Researcher: The target is the Gnk2-homologous domain of putative cysteine-rich repeat secretory protein 27 from Arabidopsis thaliana. Its sequence is: YLHHKCNNTEGKYSHGSAFEKYINLALRAIDSDNYLNGFAYIERGEDPNKVFVMYQCRGDSYGSKCKSCISAAISGLRRRCPKSKGAVIWYDQCLFEISTINS

The starting binder is an antibody Fv: VH: QVQLVQSGAEVKKPGSSVKVSCKASGGTLSGYEVSWVRQAPGQGLEYLGYIVEKKDDINYNEKFKGRVTITADKSTSTAYMELSSLRSEDTAVYYCARSDGLYHFDYHYYGVWGQGTMVTVSS VL: DVVMTQSPLSLPVTLGQPASISCRSSQSFVTFFSLSAFNWFQQRPGQSPRRLIYKTSNRDSGVPDRFSGSGSGTDFTLKISRVEAEDVGVYYCMQMAMFPDTFGQGTKLEIK

A model of the two together, with the target as the first chain:
Amino acid sequence: YLHHKCNNTEGKYSHGSAFEKYINLALRAIDSDNYLNGFAYIERGEDPNKVFVMYQCRGDSYGSKCKSCISAAISGLRRRCPKSKGAVIWYDQCLFEISTINS
Amino acid sequence: QVQLVQSGAEVKKPGSSVKVSCKASGGTLSGYEVSWVRQAPGQGLEYLGYIVEKKDDINYNEKFKGRVTITADKSTSTAYMELSSLRSEDTAVYYCARSDGLYHFDYHYYGVWGQGTMVTVSS
Amino acid sequence: DVVMTQSPLSLPVTLGQPASISCRSSQSFVTFFSLSAFNWFQQRPGQSPRRLIYKTSNRDSGVPDRFSGSGSGTDFTLKISRVEAEDVGVYYCMQMAMFPDTFGQGTKLEIK
């Protein structure tokens, strides 16, 4: 873990909300990735509850190394920015982002 | 081998505050996550919150909103948990626990536990 | 908050016999953090908790191989293949996939 940022202007979501459902669907897709490309960008849901998630690994971190880093990053982000609709976390080997905005 | 040494037992009146310390011996808290957990007599474990020694990384369990403050002192390798507006139901053993790893990719939390601090709130 | 429900809450066991403790989470999305979110702790009488299992199935350092963890989805299990006298205590499951961290109610293991 290097740094994180919670985007307060995108707000927070509630337990049981449509946004939470779509985050969980996006996380399912990331978890099933093989991580060989070192990058994924995934959108789920419909406006106003659309969710964008992205991961990126360093070029020397792929497959299981990338997956291990991203698993830690997802857990770290949800721990550091609880229920935030927009947030990013950086690790030495990877980064992970949740957003309401296509970036 | 790092050990976490907590401050001694305390007896408090309702409405007062308590501040429990957790000092690293044979190691450091710098860059590690320190979590606080309590256990009421005969009951299970309840999470209070955490700090990473770096000042911008603190979160509290919403259940204790406004009553819990967690701090750390880098120079003394000591973390603190303060609970205010004490009630009889806050009677518990309070534990600190430190992560095994720094900013690592794995979930290596609660690797080292303090001995616990009994806080008794009596009217 | 994610509710962790342990079963049984009281577990009397004959020495040398197997023991099994179940833990179920209230949140299905916890399963899709997949491998890393679940831990098991042991608390012997009069002692602090001790981590036994991390990442669902990995034994912590110094934990005997008679302890094993498993699970998928919302259902997780701690097994002790042969209970010994030193295994007396309370066992807690814990999730940290969703803040705040939450523990099961505890399972008290006793020798009958």

Where does it sit?

Modeller: On a mostly helical surface, bordered by strands, loops and the domain's N-terminus. All structures and outcomes here are a model's predictions, plausible but untested by experiment. Numbering runs sequentially along each chain, and each mutant is compared with the template, the best design so far.

Researcher: What happens with heavy-chain Y103W in CDR-H3 and light-chain M98W in CDR-L3?

Modeller: The pair is predicted to be harmless but no real help, so the template stays. Heavy-chain 103 keeps its backbone hydrogen bond to target Y1, which needs no particular ring. Light-chain W98, like the methionine, only grazes target E20 and R78.

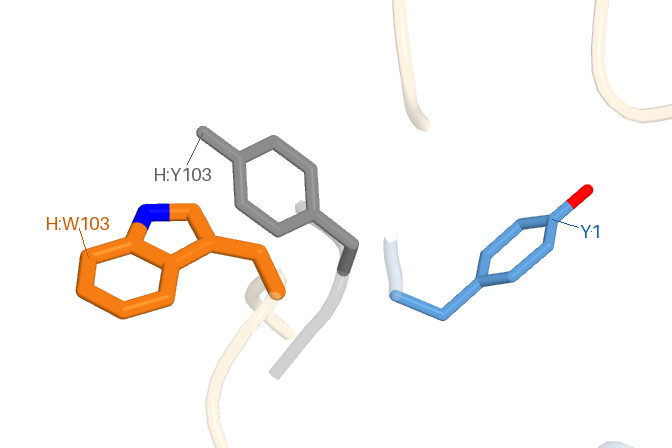
Heavy-chain Y103W beside target Y1, with the old side chain gray, the new one orange and the target blue. The close-ups each come from a single predicted structure, whose polar contacts are dashed; the discussion ignores those that don't recur across predictions.

Researcher: And light-chain F29T with S34R, in CDR-L1?

Modeller: This mutant ranks far worse and cannot be placed reliably. Neither original residue steadily touches the target, so contacts don't explain it.

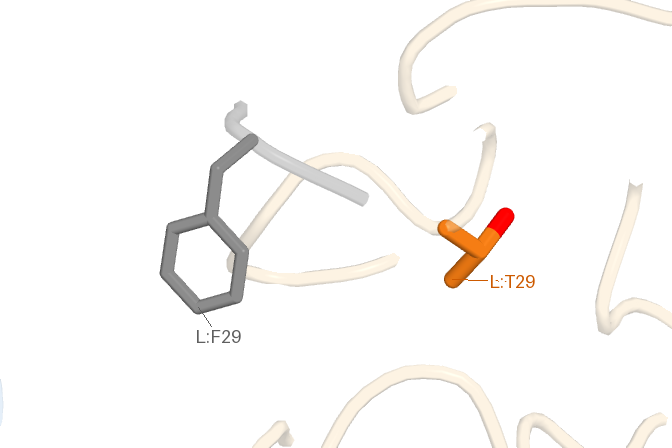
Light-chain F29T, superposed, with no target residue near enough to draw.

Researcher: What about light-chain F32S in CDR-L1, with M98E?

Modeller: Predicted affinity increases, and both enter the template. Light-chain F32 only brushes target D31, whereas serine hydrogen-bonds to D31 and S71. Light-chain E98 forms salt bridges with target R78 and K83, despite the like-charged target E20 nearby. Both seem to suit their polar neighbours, though either could supply the gain.

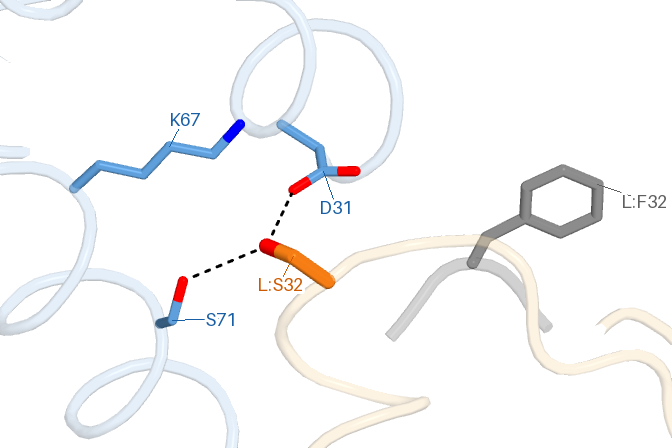
Light-chain F32S, superposed, with target D31, K67 and S71.

Researcher: How does heavy-chain H104S fare, in CDR-H3?

Modeller: It ranks slightly higher and is carried forward. Neither side chain makes a steady target contact here, leaving the cause unclear.

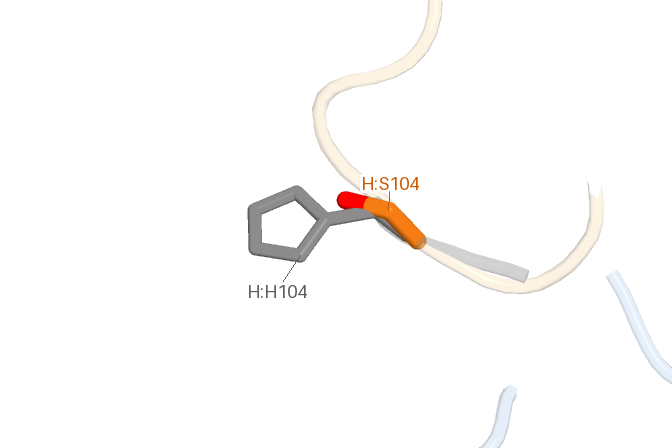
Heavy-chain H104S, with no target residue in drawing range.

Researcher: Heavy-chain K55A in CDR-H2, with Y109L in CDR-H3?

Modeller: That is computed to be highly unfavorable, with no dependable binding arrangement. In the template, heavy-chain K55 rests against target Y1 and L2, while heavy-chain Y109 lies against target R79 and hydrogen-bonds to R80. Alanine lacks the reach and leucine the hydroxyl, and either loss may matter.

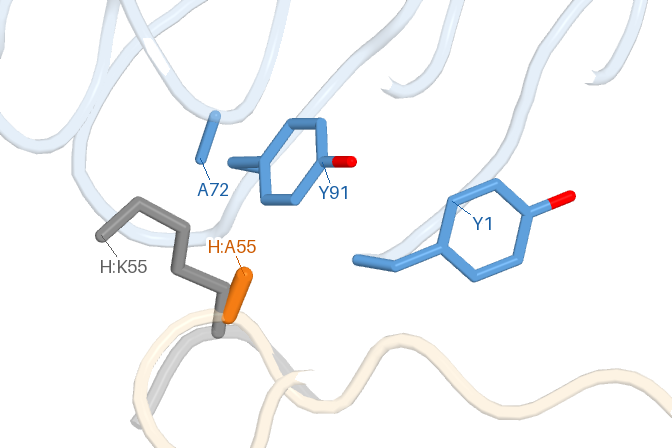
Heavy-chain K55A, superposed, with target Y1, A72 and Y91.

Researcher: What do heavy-chain D57E in CDR-H2 and F105I in CDR-H3 do?

Modeller: Together they rank worse. The glutamate retains the salt bridge to target R80, and the isoleucine still meets target S68, C69 and Y91 but loses Q93. Heavy-chain N59 also loses its hydrogen bonds to the backbone of target R79 and R80, so even conservative replacements may unsettle their neighbours.

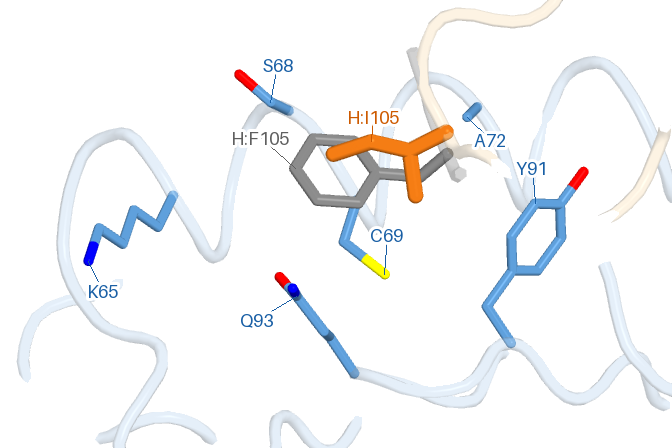
Heavy-chain F105I among target S68, C69, Y91 and Q93.

Researcher: And heavy-chain Y107L in CDR-H3, with light-chain Q27N in CDR-L1?

Modeller: It probably ranks lower, so neither is kept. Heavy-chain 107 goes from skimming target Y1, R80 and Y91 to skimming only R80, and light-chain 27 stays marginally in touch with target H15. Any cost may be indirect, as heavy-chain F105 trades target S68 and C69 for A72.

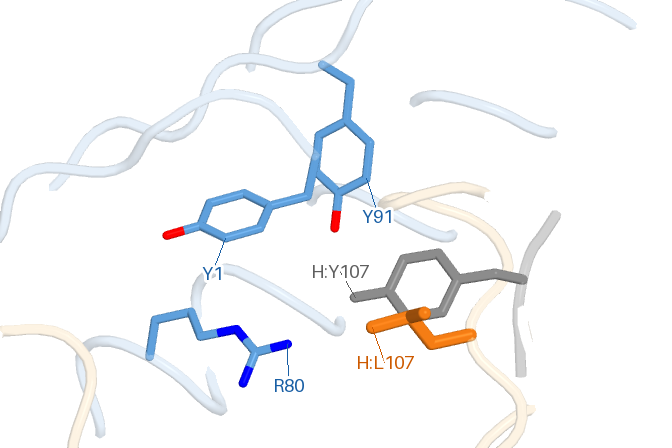
Heavy-chain Y107L near target Y1, R80 and Y91.

Researcher: What of heavy-chain N59W in CDR-H2, with Y109Q?

Modeller: Predicted affinity decreases sharply, and the complex becomes uncertain. Both original residues engage target R79 and R80. Tryptophan may be too bulky to take over asparagine's bonds to the target backbone, and glutamine offers no ring to lay against arginine.

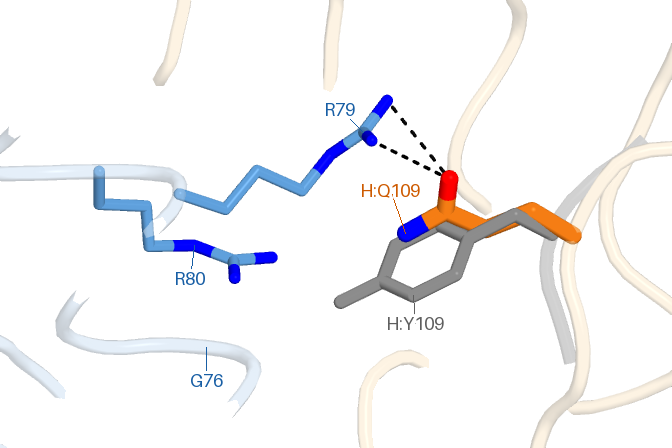
Heavy-chain Y109Q with target G76, R79 and R80.

Researcher: Light-chain E98Q alone?

Modeller: It is predicted to be harmful. The salt bridges to target R78 and K83 vanish, and the antibody sits differently, with the glutamine just reaching target R44. As the side chains are similar in size, the negative charge appears to be what counts.

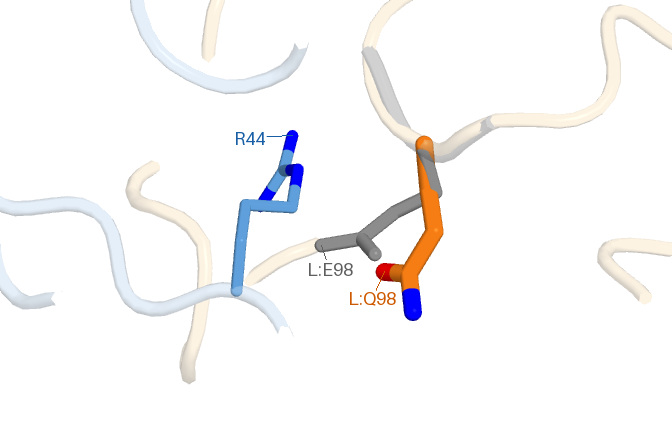
Light-chain E98Q, superposed, near target R44.

Researcher: How about heavy-chain G101V and H108T, both in CDR-H3?

Modeller: This mutant ranks better and becomes the template. Where glycine has no steady contact, valine nestles against target Y1 and shares a backbone hydrogen bond with it. Heavy-chain 108 has no stable partner either way, while heavy-chain S104 now meets target Y91 and hydrogen-bonds to D92. The loop may settle more snugly, through either replacement or both.

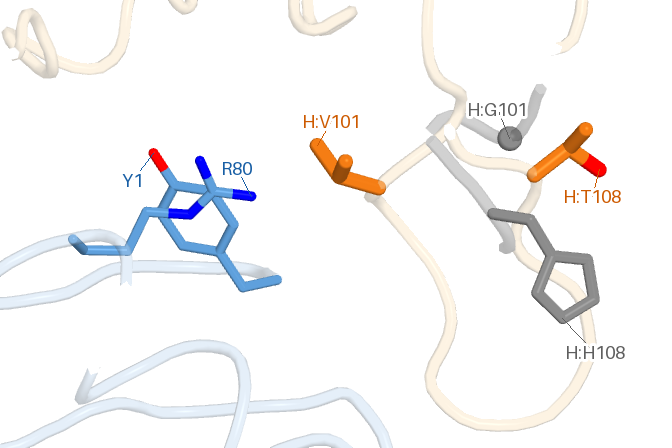
Heavy-chain G101V and H108T, superposed, with target Y1 and R80.

Researcher: Heavy-chain E33D in CDR-H1, with K55M?

Modeller: The pair ranks far lower, with no trustworthy placement. In the template, heavy-chain E33 forms salt bridges with target R79 and R80, and heavy-chain K55 hydrogen-bonds to the backbone of target Y1 and L2. Aspartate may fall short of the arginines, and methionine has no amine to donate those bonds.

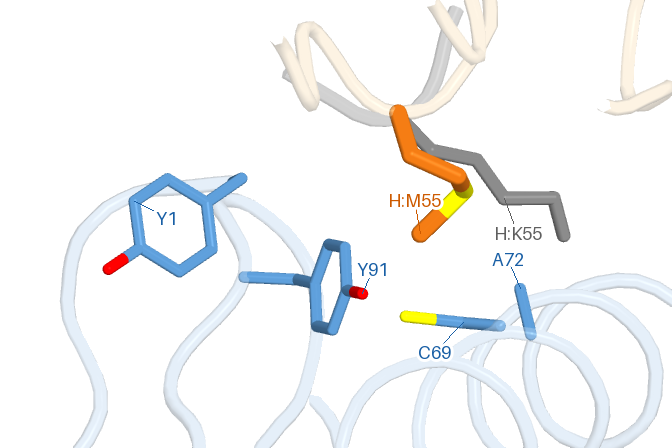
Heavy-chain K55M, superposed, with target Y1, C69, A72 and Y91.

Researcher: What does light-chain F33Y do in CDR-L1?

Modeller: It ranks about level, and phenylalanine stays. Either ring sits against target L27, S71 and I74, with a backbone hydrogen bond to target S75. The hydroxyl seems to add little at this partly hydrophobic patch.

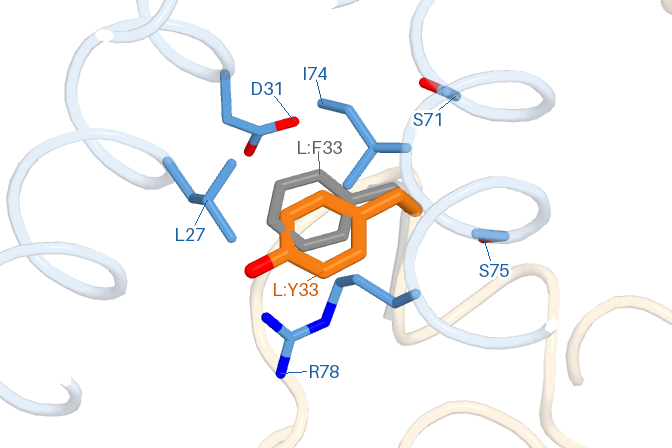
Light-chain F33Y among target L27, D31, S71, I74 and S75.

Researcher: And heavy-chain K55L, with L102W in CDR-H3?

Modeller: They are predicted to be very harmful, leaving the docking unresolved. Leucine cannot reproduce lysine's hydrogen bonds to target Y1 and L2, and tryptophan's bulk might disturb the backbone bond between heavy-chain 102 and target Y1.

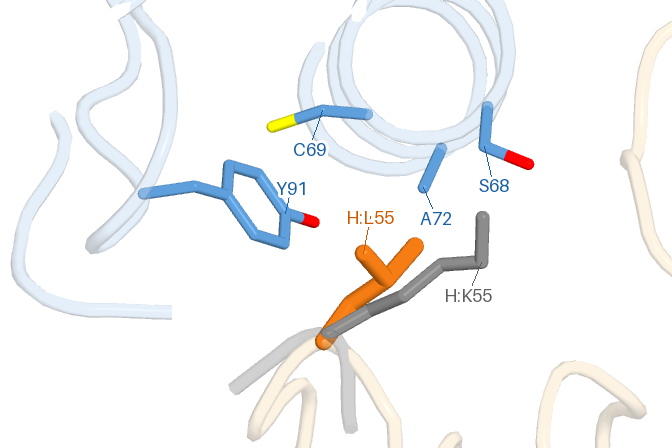
Heavy-chain K55L, superposed, with target S68, C69, A72 and Y91.

Researcher: What about heavy-chain D57I with V101H?

Modeller: Predicted affinity decreases. Isoleucine still touches target H4 and R80 but gives up aspartate's salt bridge to R80 and hydrogen bond to Y1. Histidine loses valine's hold on target Y1. Heavy-chain E33 and Y50 also lose bonds to target R80, suggesting that the surrounding network loosens.

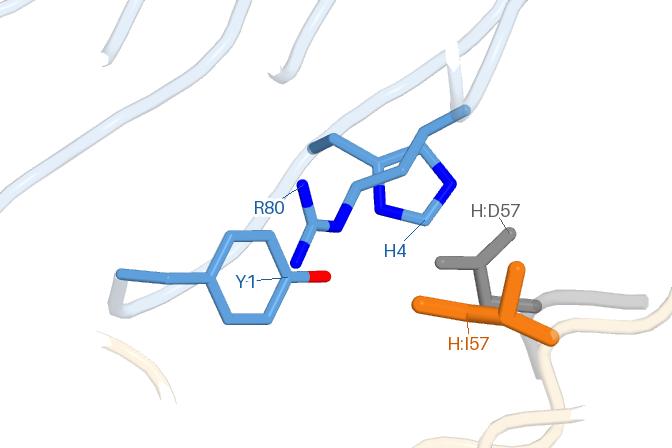
Heavy-chain D57I beside target Y1, H4 and R80.

Researcher: Heavy-chain E33Q with light-chain S32D?

Modeller: This is computed to be strongly unfavorable, and no convincing complex emerges. Glutamine removes the charge that pairs with target R79 and R80. Aspartate puts an acid where serine bonds to target D31, which could cause repulsion.

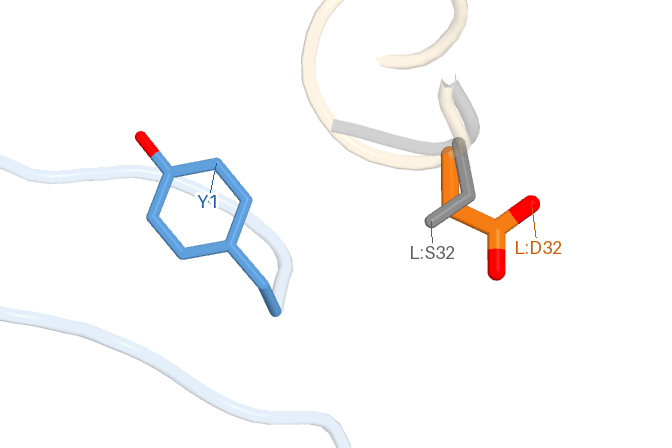
Light-chain S32D, superposed, with target Y1.

Researcher: And heavy-chain Y50D with D56N, in CDR-H2?

Modeller: The mutant ranks far worse. Heavy-chain D50 gains salt bridges to target R79 and R80, but at the price of tyrosine's packing and hydrogen bonds, and heavy-chain Y47 loses its bond to target R79. Heavy-chain 56 loses only a faint contact with target H4. Extra charge may be a poor substitute for the ring's fit, though the replacements are not tried separately.

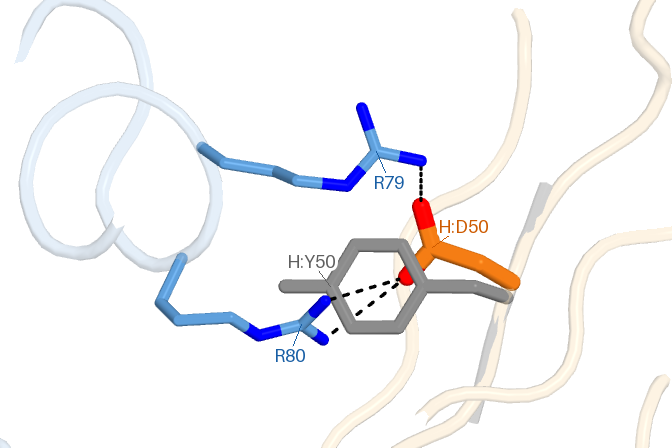
Heavy-chain Y50D with target R79 and R80.

Researcher: Which design ranks highest overall?

Modeller: The one carrying heavy-chain G101V, H104S and H108T with light-chain F32S and M98E. It ranks far above the start, and its interface is confidently predicted: VH: QVQLVQSGAEVKKPGSSVKVSCKASGGTLSGYEVSWVRQAPGQGLEYLGYIVEKKDDINYNEKFKGRVTITADKSTSTAYMELSSLRSEDTAVYYCARSDVLYSFDYTYYGVWGQGTMVTVSS VL: DVVMTQSPLSLPVTLGQPASISCRSSQSFVTSFSLSAFNWFQQRPGQSPRRLIYKTSNRDSGVPDRFSGSGSGTDFTLKISRVEAEDVGVYYCMQMAEFPDTFGQGTKLEIK

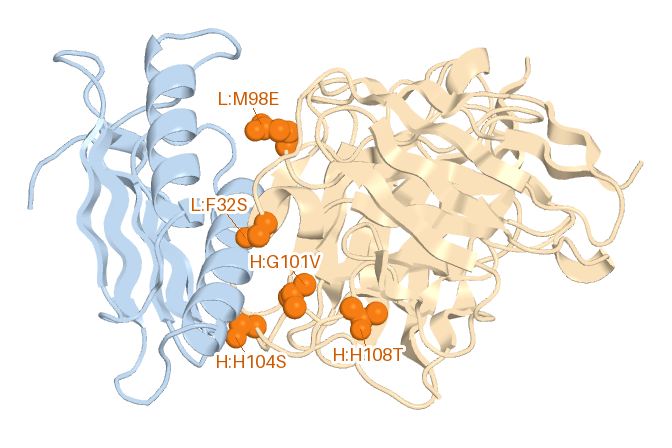
The whole final complex, target pale blue and binder pale orange, with side chains that differ from the start as orange spheres.

Researcher: So what does this target want from a binder?

Modeller: The predictions favor surrounding target R79 and R80 with both acids and tyrosines. Heavy-chain E33 and D57 and light-chain D101 supply charge, heavy-chain Y47, Y50 and Y109 add hydrogen bonds or packing, and heavy-chain N59 bonds to the target backbone. Nearby, target R78 and K83 favor an acid at light-chain 98.

At the target's N-terminus, the preferred arrangement has lysine at heavy-chain 55 and backbone pairing through heavy-chain V101 and L102, with a small polar residue at heavy-chain 104 beside target Y91 and D92. Target D31 and S71 suit a small hydrogen-bonding side chain at light-chain 32, and target L27 and I74 an aromatic ring at light-chain 33.

The predictions disfavor neutralizing light-chain E98. Judging only from paired replacements, they also disfavor shortening or neutralizing heavy-chain E33, making heavy-chain 55 or 57 hydrophobic, removing the rings at heavy-chain 50 or 109, and assuming that loop residues without target contacts are free to change.